The starting design is a 93-residue minibinder that lays its first two helices against the strands and neighbouring loops of a YolD-like family protein from Priestia. All structures and outcomes described here are computed, and none is measured.

Target sequence: MLENQLKVEQPILSADQIEQTNQTLLEAIHTQKEVYFTYYKQGHCITETGRIEHINVHKKCFYFIDEVFELRNEMPLTALIDLRFK

Starting binder sequence: SNAAEAAYLHSQFMRQKLKKKMKKIKPAVDKLAKELGISEERVNEYYQALKKLMDSFIESPKEVFKILDEILEAAGSPEALKEKLDEVIRIVN

Co-folded model of the target and the binder:
Amino acid sequence: MLENQLKVEQPILSADQIEQTNQTLLEAIHTQKEVYFTYYKQGHCITETGRIEHINVHKKCFYFIDEVFELRNEMPLTALIDLRFK
Amino acid sequence: SNAAEAAYLHSQFMRQKLKKKMKKIKPAVDKLAKELGISEERVNEYYQALKKLMDSFIESPKEVFKILDEILEAAGSPEALKEKLDEVIRIVN
């Protein structure tokens, strides 16, 4: 109920935000350090913790390993809003 | 705005509660697997089902919490826990 009333449109990132997010994404892949990443899903901005495995440029997606189950998850690059090291 | 900030903080609080429950459930699943000799493939199916349940949280938080609490209550009985986890696989698929 409450979460449906507070749905938001997907944020549009500036060119600078996209460049910074791409740089952080590449560094996260190289270092394999845990990150907080924020993505858009079904009207919500969600922040999760995990590691970024790699990018598939042809599919325009990235893969992350979640903190709890260590499962591999596929995420469209366009859904990524923010990425920061833990 | 204050309303948007409050909704954001509530969402983060609810996701923290979700994560805490899942961090208790994973070891229970691992223990069940050792006790009953459950294959690595089946354990991975339980993990995937629980992750799918976690992903559906934003749409149905009360139902997800109810299911997770039922799993935690069943954790004291290997047969009950296995039955509940098998049910979760059916629910998310």

The binder's Met22 and Lys26 on helix 1, with Tyr47 and Leu50 on helix 2, gather around Phe69 in a target loop. Binder Lys19 and Lys23 form salt bridges with target Glu67, and binder Arg15 pairs with target Glu48. Further along helix 2, Ile58 rests against target His44.

## Round 1: H10L

H10L leaves the ranking essentially unchanged. The histidine on helix 1 lies against target Leu2, and the leucine meets target Met1 instead, exchanging neighbours at the tip of the chain with no evident advantage.

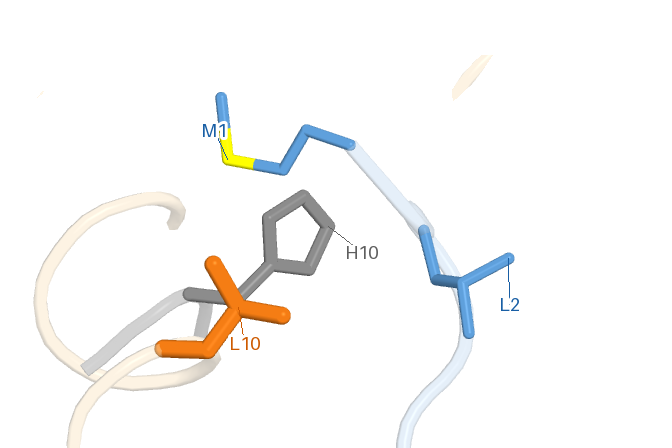
H10L beside target Met1 and Leu2, with the old side chain gray, the new one orange and target residues blue. Here and below, any dashes link polar atoms that lie close in one sampled model; the text goes by what most predictions agree on, which may be fewer bonds.

## Round 2: F57Y

The predicted effect of F57Y is neutral. Neither ring makes a lasting contact with the target from this helix 2 position, so the added hydroxyl appears to have no partner there.

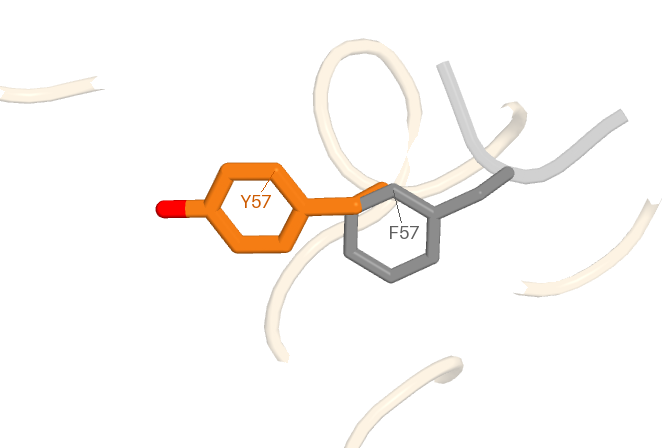
F57Y, with no target residue near enough to be drawn.

## Round 3: I58P

With I58P the design is more likely to bind, by the model, and becomes the parent. Proline keeps the contact with target His44, reaches Ile46 and forms a backbone-to-backbone hydrogen bond with target Gln5. Binder Lys51 also trades its hydrogen bond to target Asn73 for a salt bridge with Glu48. The constrained ring may help by reseating this part of helix 2.

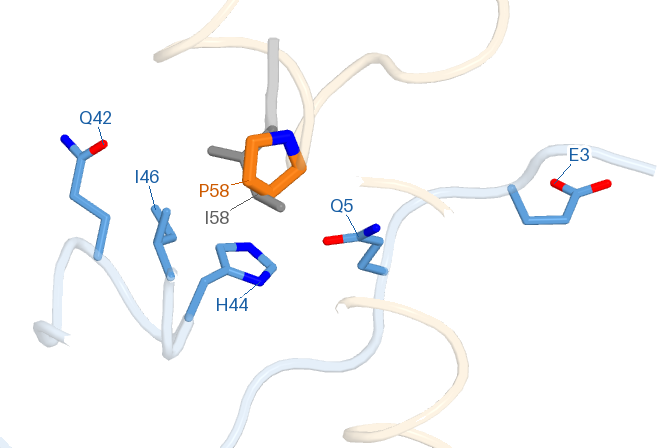
I58P among target Gln5, Gln42, His44 and Ile46.

## Round 4: M14I

M14I ranks level with the parent. Methionine on helix 1 touches target Leu2, whereas isoleucine finds no steady partner, which suggests that this contact is dispensable.

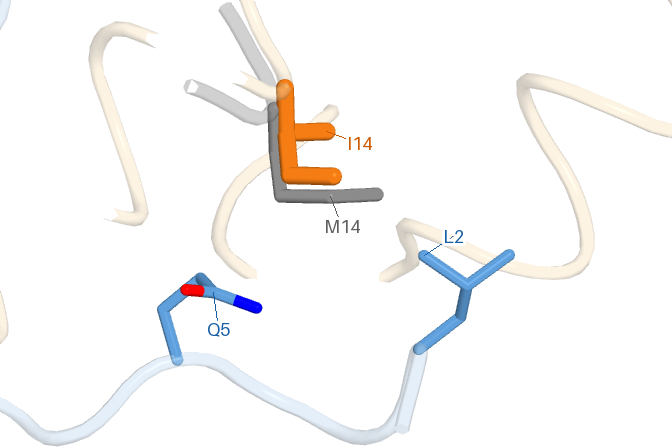
M14I near target Leu2 and Gln5.

## Round 5: Y47F+P58I

Y47F+P58I ranks far worse. The model cannot place this binder reliably, so its contacts are unknown. One change removes the hydroxyl from a ring lying against target Phe69 and Leu71, and the other undoes the favourable proline. The reversal probably accounts for some of the loss, but the hydroxyl's share is not isolated.

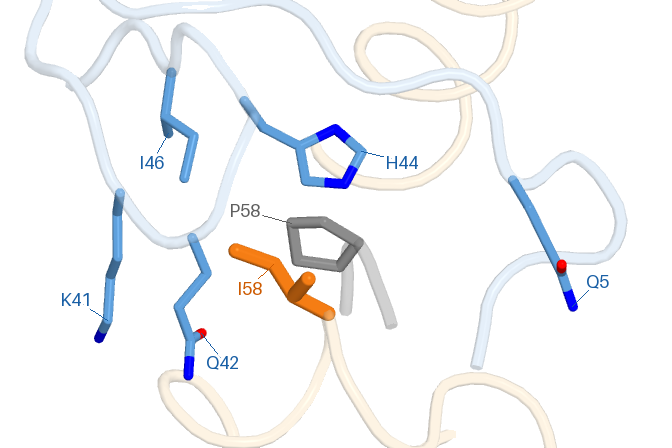
P58I with target Gln5, Lys41, Gln42, His44 and Ile46.

## Round 6: M14Y

M14Y makes no appreciable difference to the prediction. Tyrosine leans on target Leu2 just as methionine does, and its larger ring finds no further partner.

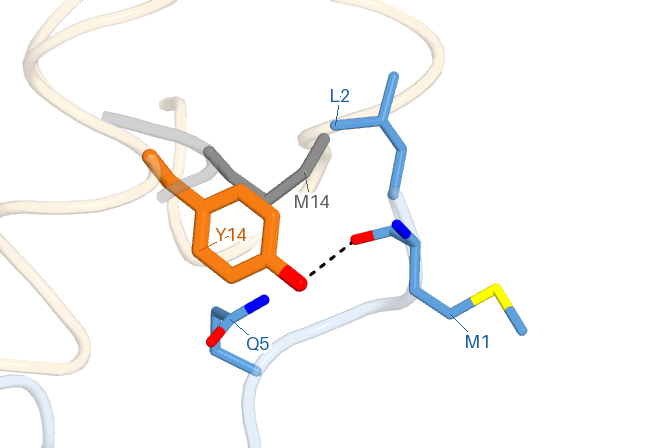
M14Y beside target Met1, Leu2 and Gln5.

## Round 7: S11R

S11R has a negative predicted effect. Serine on helix 1 grazes target Gln5 and Cys45, and arginine only brushes Leu6 and His44. The backbone hydrogen bond between binder Pro58 and target Gln5 disappears, perhaps because the long side chain crowds this region.

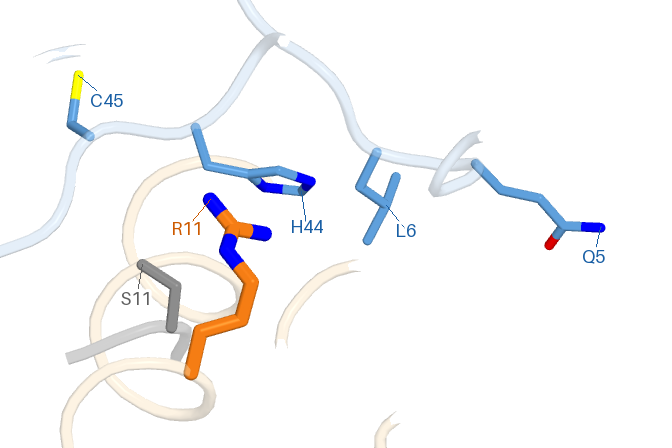
S11R among target Gln5, Leu6, His44 and Cys45.

## Round 8: A7S+M22S

A7S+M22S ranks about the same as the parent. Binder Ser7 hydrogen-bonds to the backbone of target Leu6, which alanine hardly reaches, and binder Ser22 still touches target Phe69. The changes may each be neutral, or they may offset one another.

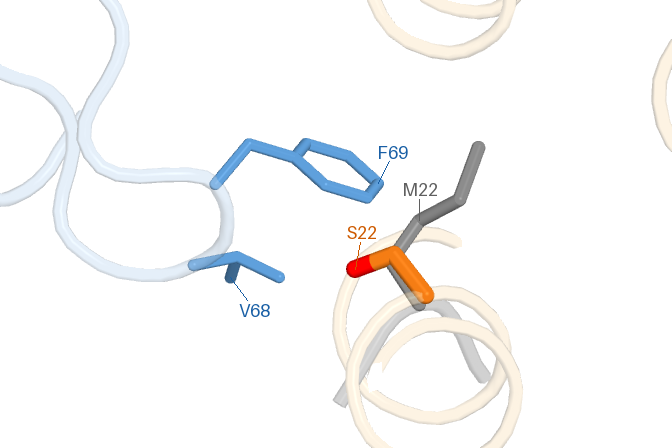
M22S next to target Val68 and Phe69.

## Round 9: M14L

With M14L, predicted binding holds steady. Leucine preserves the hydrophobic contact with target Leu2. Together with isoleucine and tyrosine, it suggests that side-chain shape matters little at binder position 14.

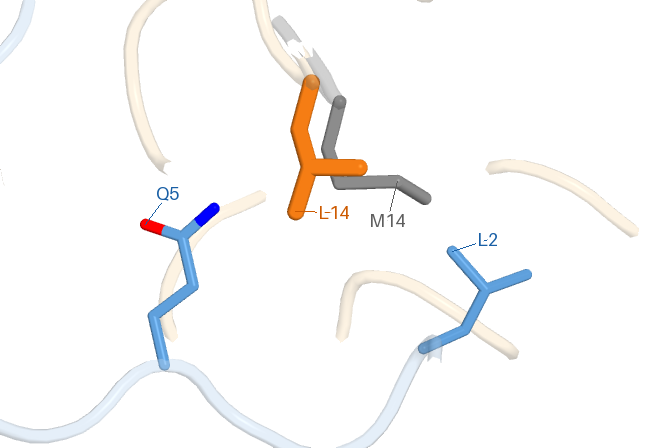
M14L near target Leu2 and Gln5.

## Round 10: K19N

K19N is neutral in the ranking. Lysine pairs with target Glu67, hydrogen-bonds to Thr49 and touches Val68, all of which the shorter asparagine scarcely reaches. Either these interactions count for little, or new ones compensate, as binder Tyr8 meets target Arg84 and binder His10 engages target Gln5.

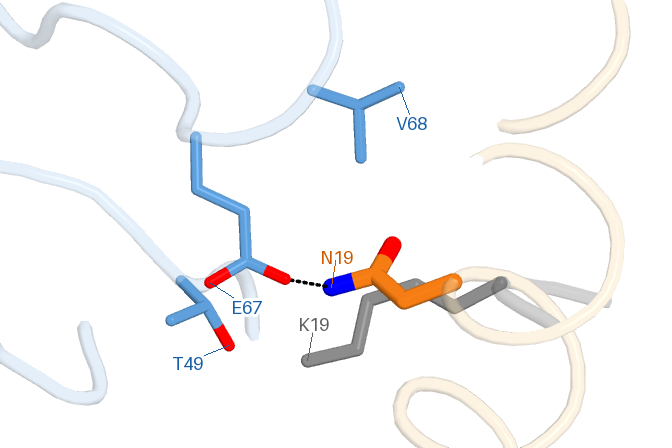
K19N facing target Thr49, Glu67 and Val68.

## Round 11: R15F+P58L

R15F+P58L ranks better, and both changes are carried forward. On helix 1, phenylalanine gives up arginine's salt bridge to target Glu48 and lies against both that residue and Ile46. On helix 2, leucine loses proline's bond to target Gln5 but fits against Lys41, Gln42 and His44.

Binder Ser11 now hydrogen-bonds to target His44, and binder Asp55 no longer sits near the like charge of target Glu48. Nonpolar cover for the strands and reduced repulsion are plausible explanations, though neither change can be credited alone.

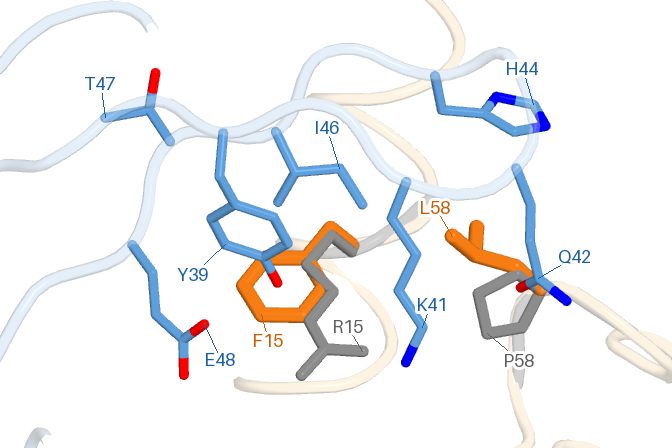
R15F+P58L, with the old binder laid onto the new pose, near target Lys41, Gln42, His44, Ile46 and Glu48.

## Round 12: L58N

L58N makes binding less likely, by the model. Asparagine still touches target Gln42 and His44 and hydrogen-bonds to the backbone of Lys41, which also gains a salt bridge from binder Asp55. These polar gains apparently fail to replace leucine's hydrophobic surface, perhaps because an amide is costly to withdraw from water.

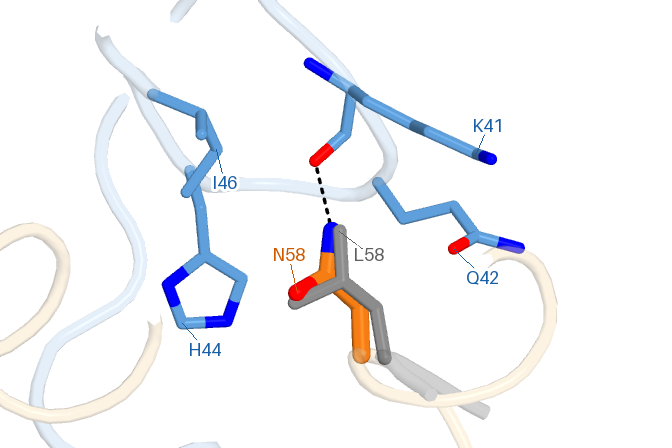
L58N among target Lys41, Gln42, His44 and Ile46.

## Round 13: A7L+D55G

The predicted effect of A7L+D55G is strongly negative. Leucine keeps alanine's contact with target Leu6 and adds Val8, while glycine loses the backbone hydrogen bond that binder Asp55 makes to target Lys41. Glycine may loosen helix 2 and leucine may crowd helix 1, but their effects cannot be separated here.

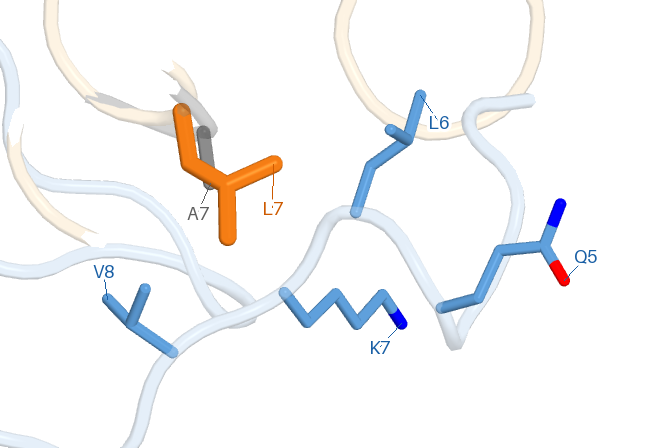
A7L alongside target Gln5, Leu6, Lys7 and Val8.

## Round 14: K19R

K19R ranks neither better nor worse. Arginine hydrogen-bonds to the backbone of target Thr47, abandoning lysine's contacts with Glu67 and Val68. As with asparagine, the salt bridge from this position seems replaceable.

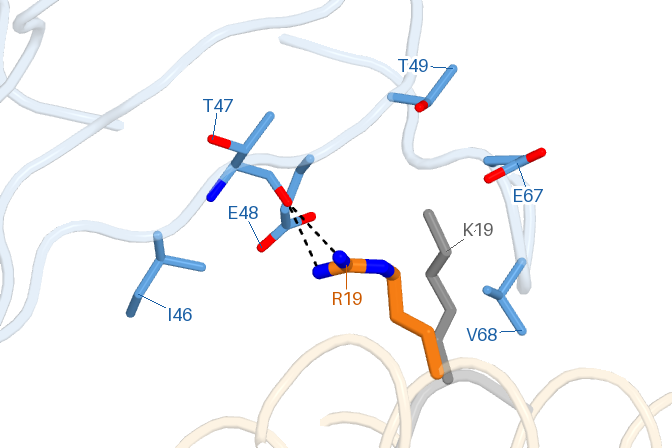
K19R with target Thr47, Glu67 and Val68.

## Round 15: Y8F+D55E

Y8F+D55E ranks worse than the parent. Without the hydroxyl, binder residue 8 loses its hydrogen bond to target Thr47, although the ring keeps Cys45 and gains Val8. Glutamate only skims target Lys41, to which the aspartate's backbone is hydrogen-bonded in the parent. Either loss could be responsible.

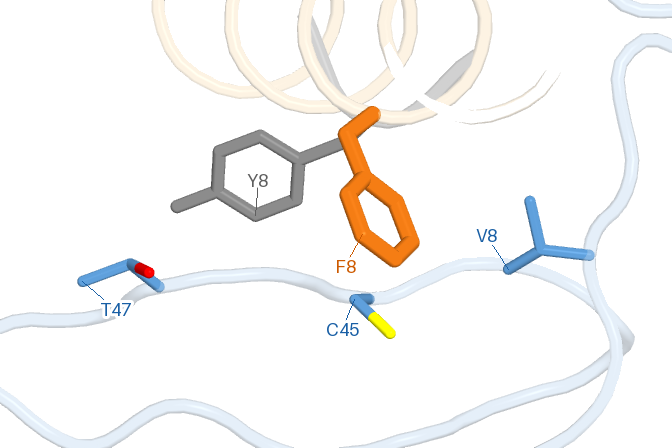
Y8F near target Val8, Cys45 and Thr47.

## Round 16: K51R

K51R has a positive predicted effect and joins the parent. Arginine on helix 2 retains lysine's contact with target Leu71 and hydrogen bond to Asn73, while fitting more closely against Asn73 and forming a salt bridge with Glu48. Its broad guanidinium group seems able to serve both polar partners at once, where lysine tends to alternate between them.

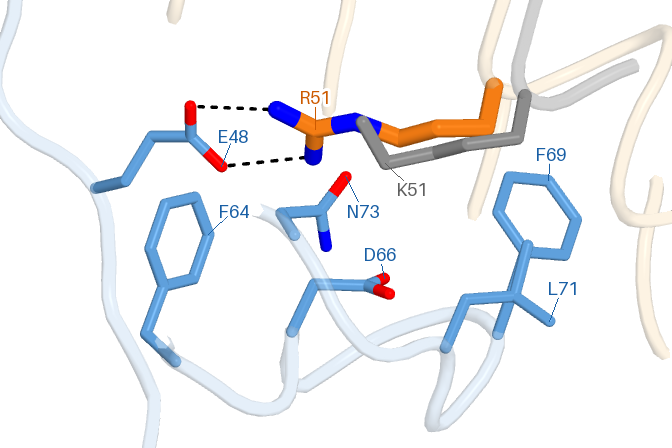
K51R among target Glu48, Leu71 and Asn73.

## Round 17: A7M

The A7M variant is less likely to bind, by the model. Methionine extends beyond target Leu6 to Val8, while binder Arg51 loses its close fit against target Asn73. Added bulk may shift the binder, although the local contacts do not explain the decline.

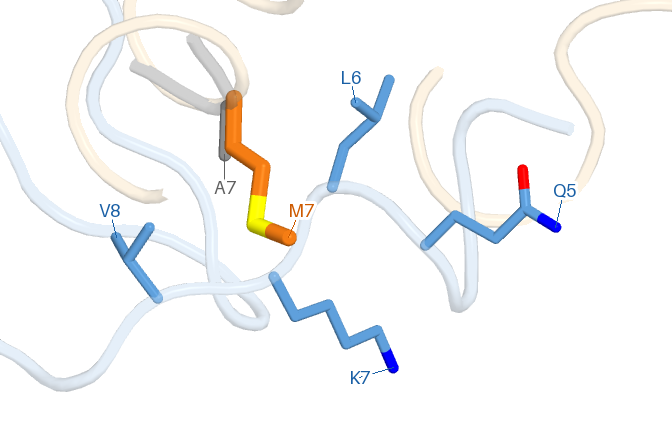
A7M alongside target Gln5, Leu6, Lys7 and Val8.

## Round 18: L58K

L58K ranks worse. Lysine keeps leucine's contacts with target His44 and Ile46 but loses Lys41, possibly through repulsion between like charges. Binder Ser11 and Gln12 also give up some of their hold on the same target strand.

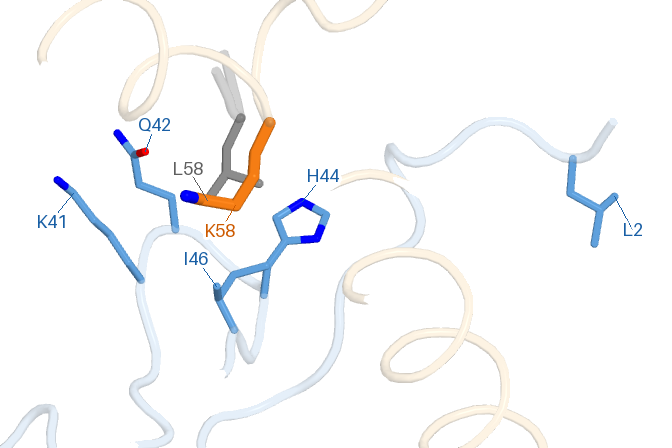
L58K with target Lys41, Gln42, His44 and Ile46.

## Round 19: Y8V+Y47I

With Y8V+Y47I, the model finds binding far less likely. Valine keeps tyrosine's contact with target Cys45 and adds Val8, while isoleucine keeps target Phe69 but loses Leu71. The salt bridge from binder Arg51 to target Glu48 also breaks. Both replacements are shorter and β-branched, and may fill the interface poorly, but neither is tested alone.

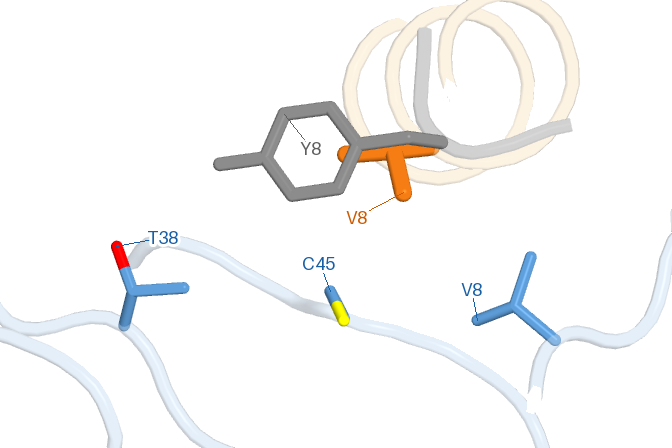
Y8V near target Val8, Thr38 and Cys45.

## The resulting interface

The best design is that of round 16, which carries R15F+K51R+I58L relative to the start. It ranks far better than the starting design, and its interface is predicted with confidence.

Final binder sequence: SNAAEAAYLHSQFMFQKLKKKMKKIKPAVDKLAKELGISEERVNEYYQALRKLMDSFLESPKEVFKILDEILEAAGSPEALKEKLDEVIRIVN

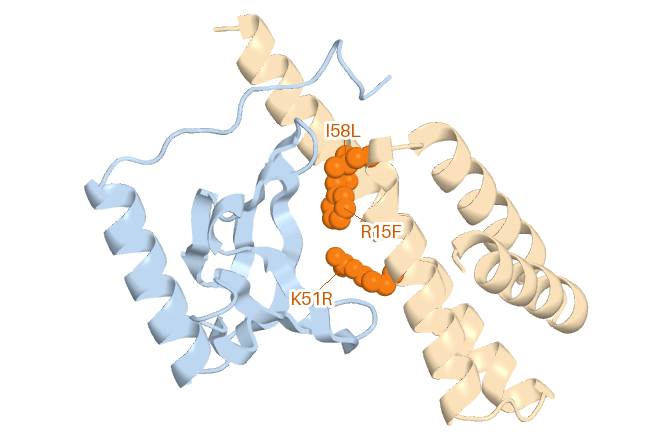
The final complex, with the target pale blue, the binder pale orange and the side chains that differ from the start as orange spheres.

The predictions favour nonpolar cover over the target surface from Lys41 to Glu48, supplied jointly by binder Phe15 and Leu58, and an arginine at binder position 51 linking target Glu48 and Asn73. Binder Ser11 and Gln12 add hydrogen bonds along the target strand, while binder Met22, Lys26, Tyr47, Leu50 and Met54 enclose target Phe69.

On the binder, positions 10, 14 and 19 tolerate the substitutions tried. The predictions disfavour bulk at position 7, arginine at 11, and asparagine or lysine at 58. They also favour keeping the tyrosines at 8 and 47 and the aspartate at 55, although that evidence comes only from paired changes.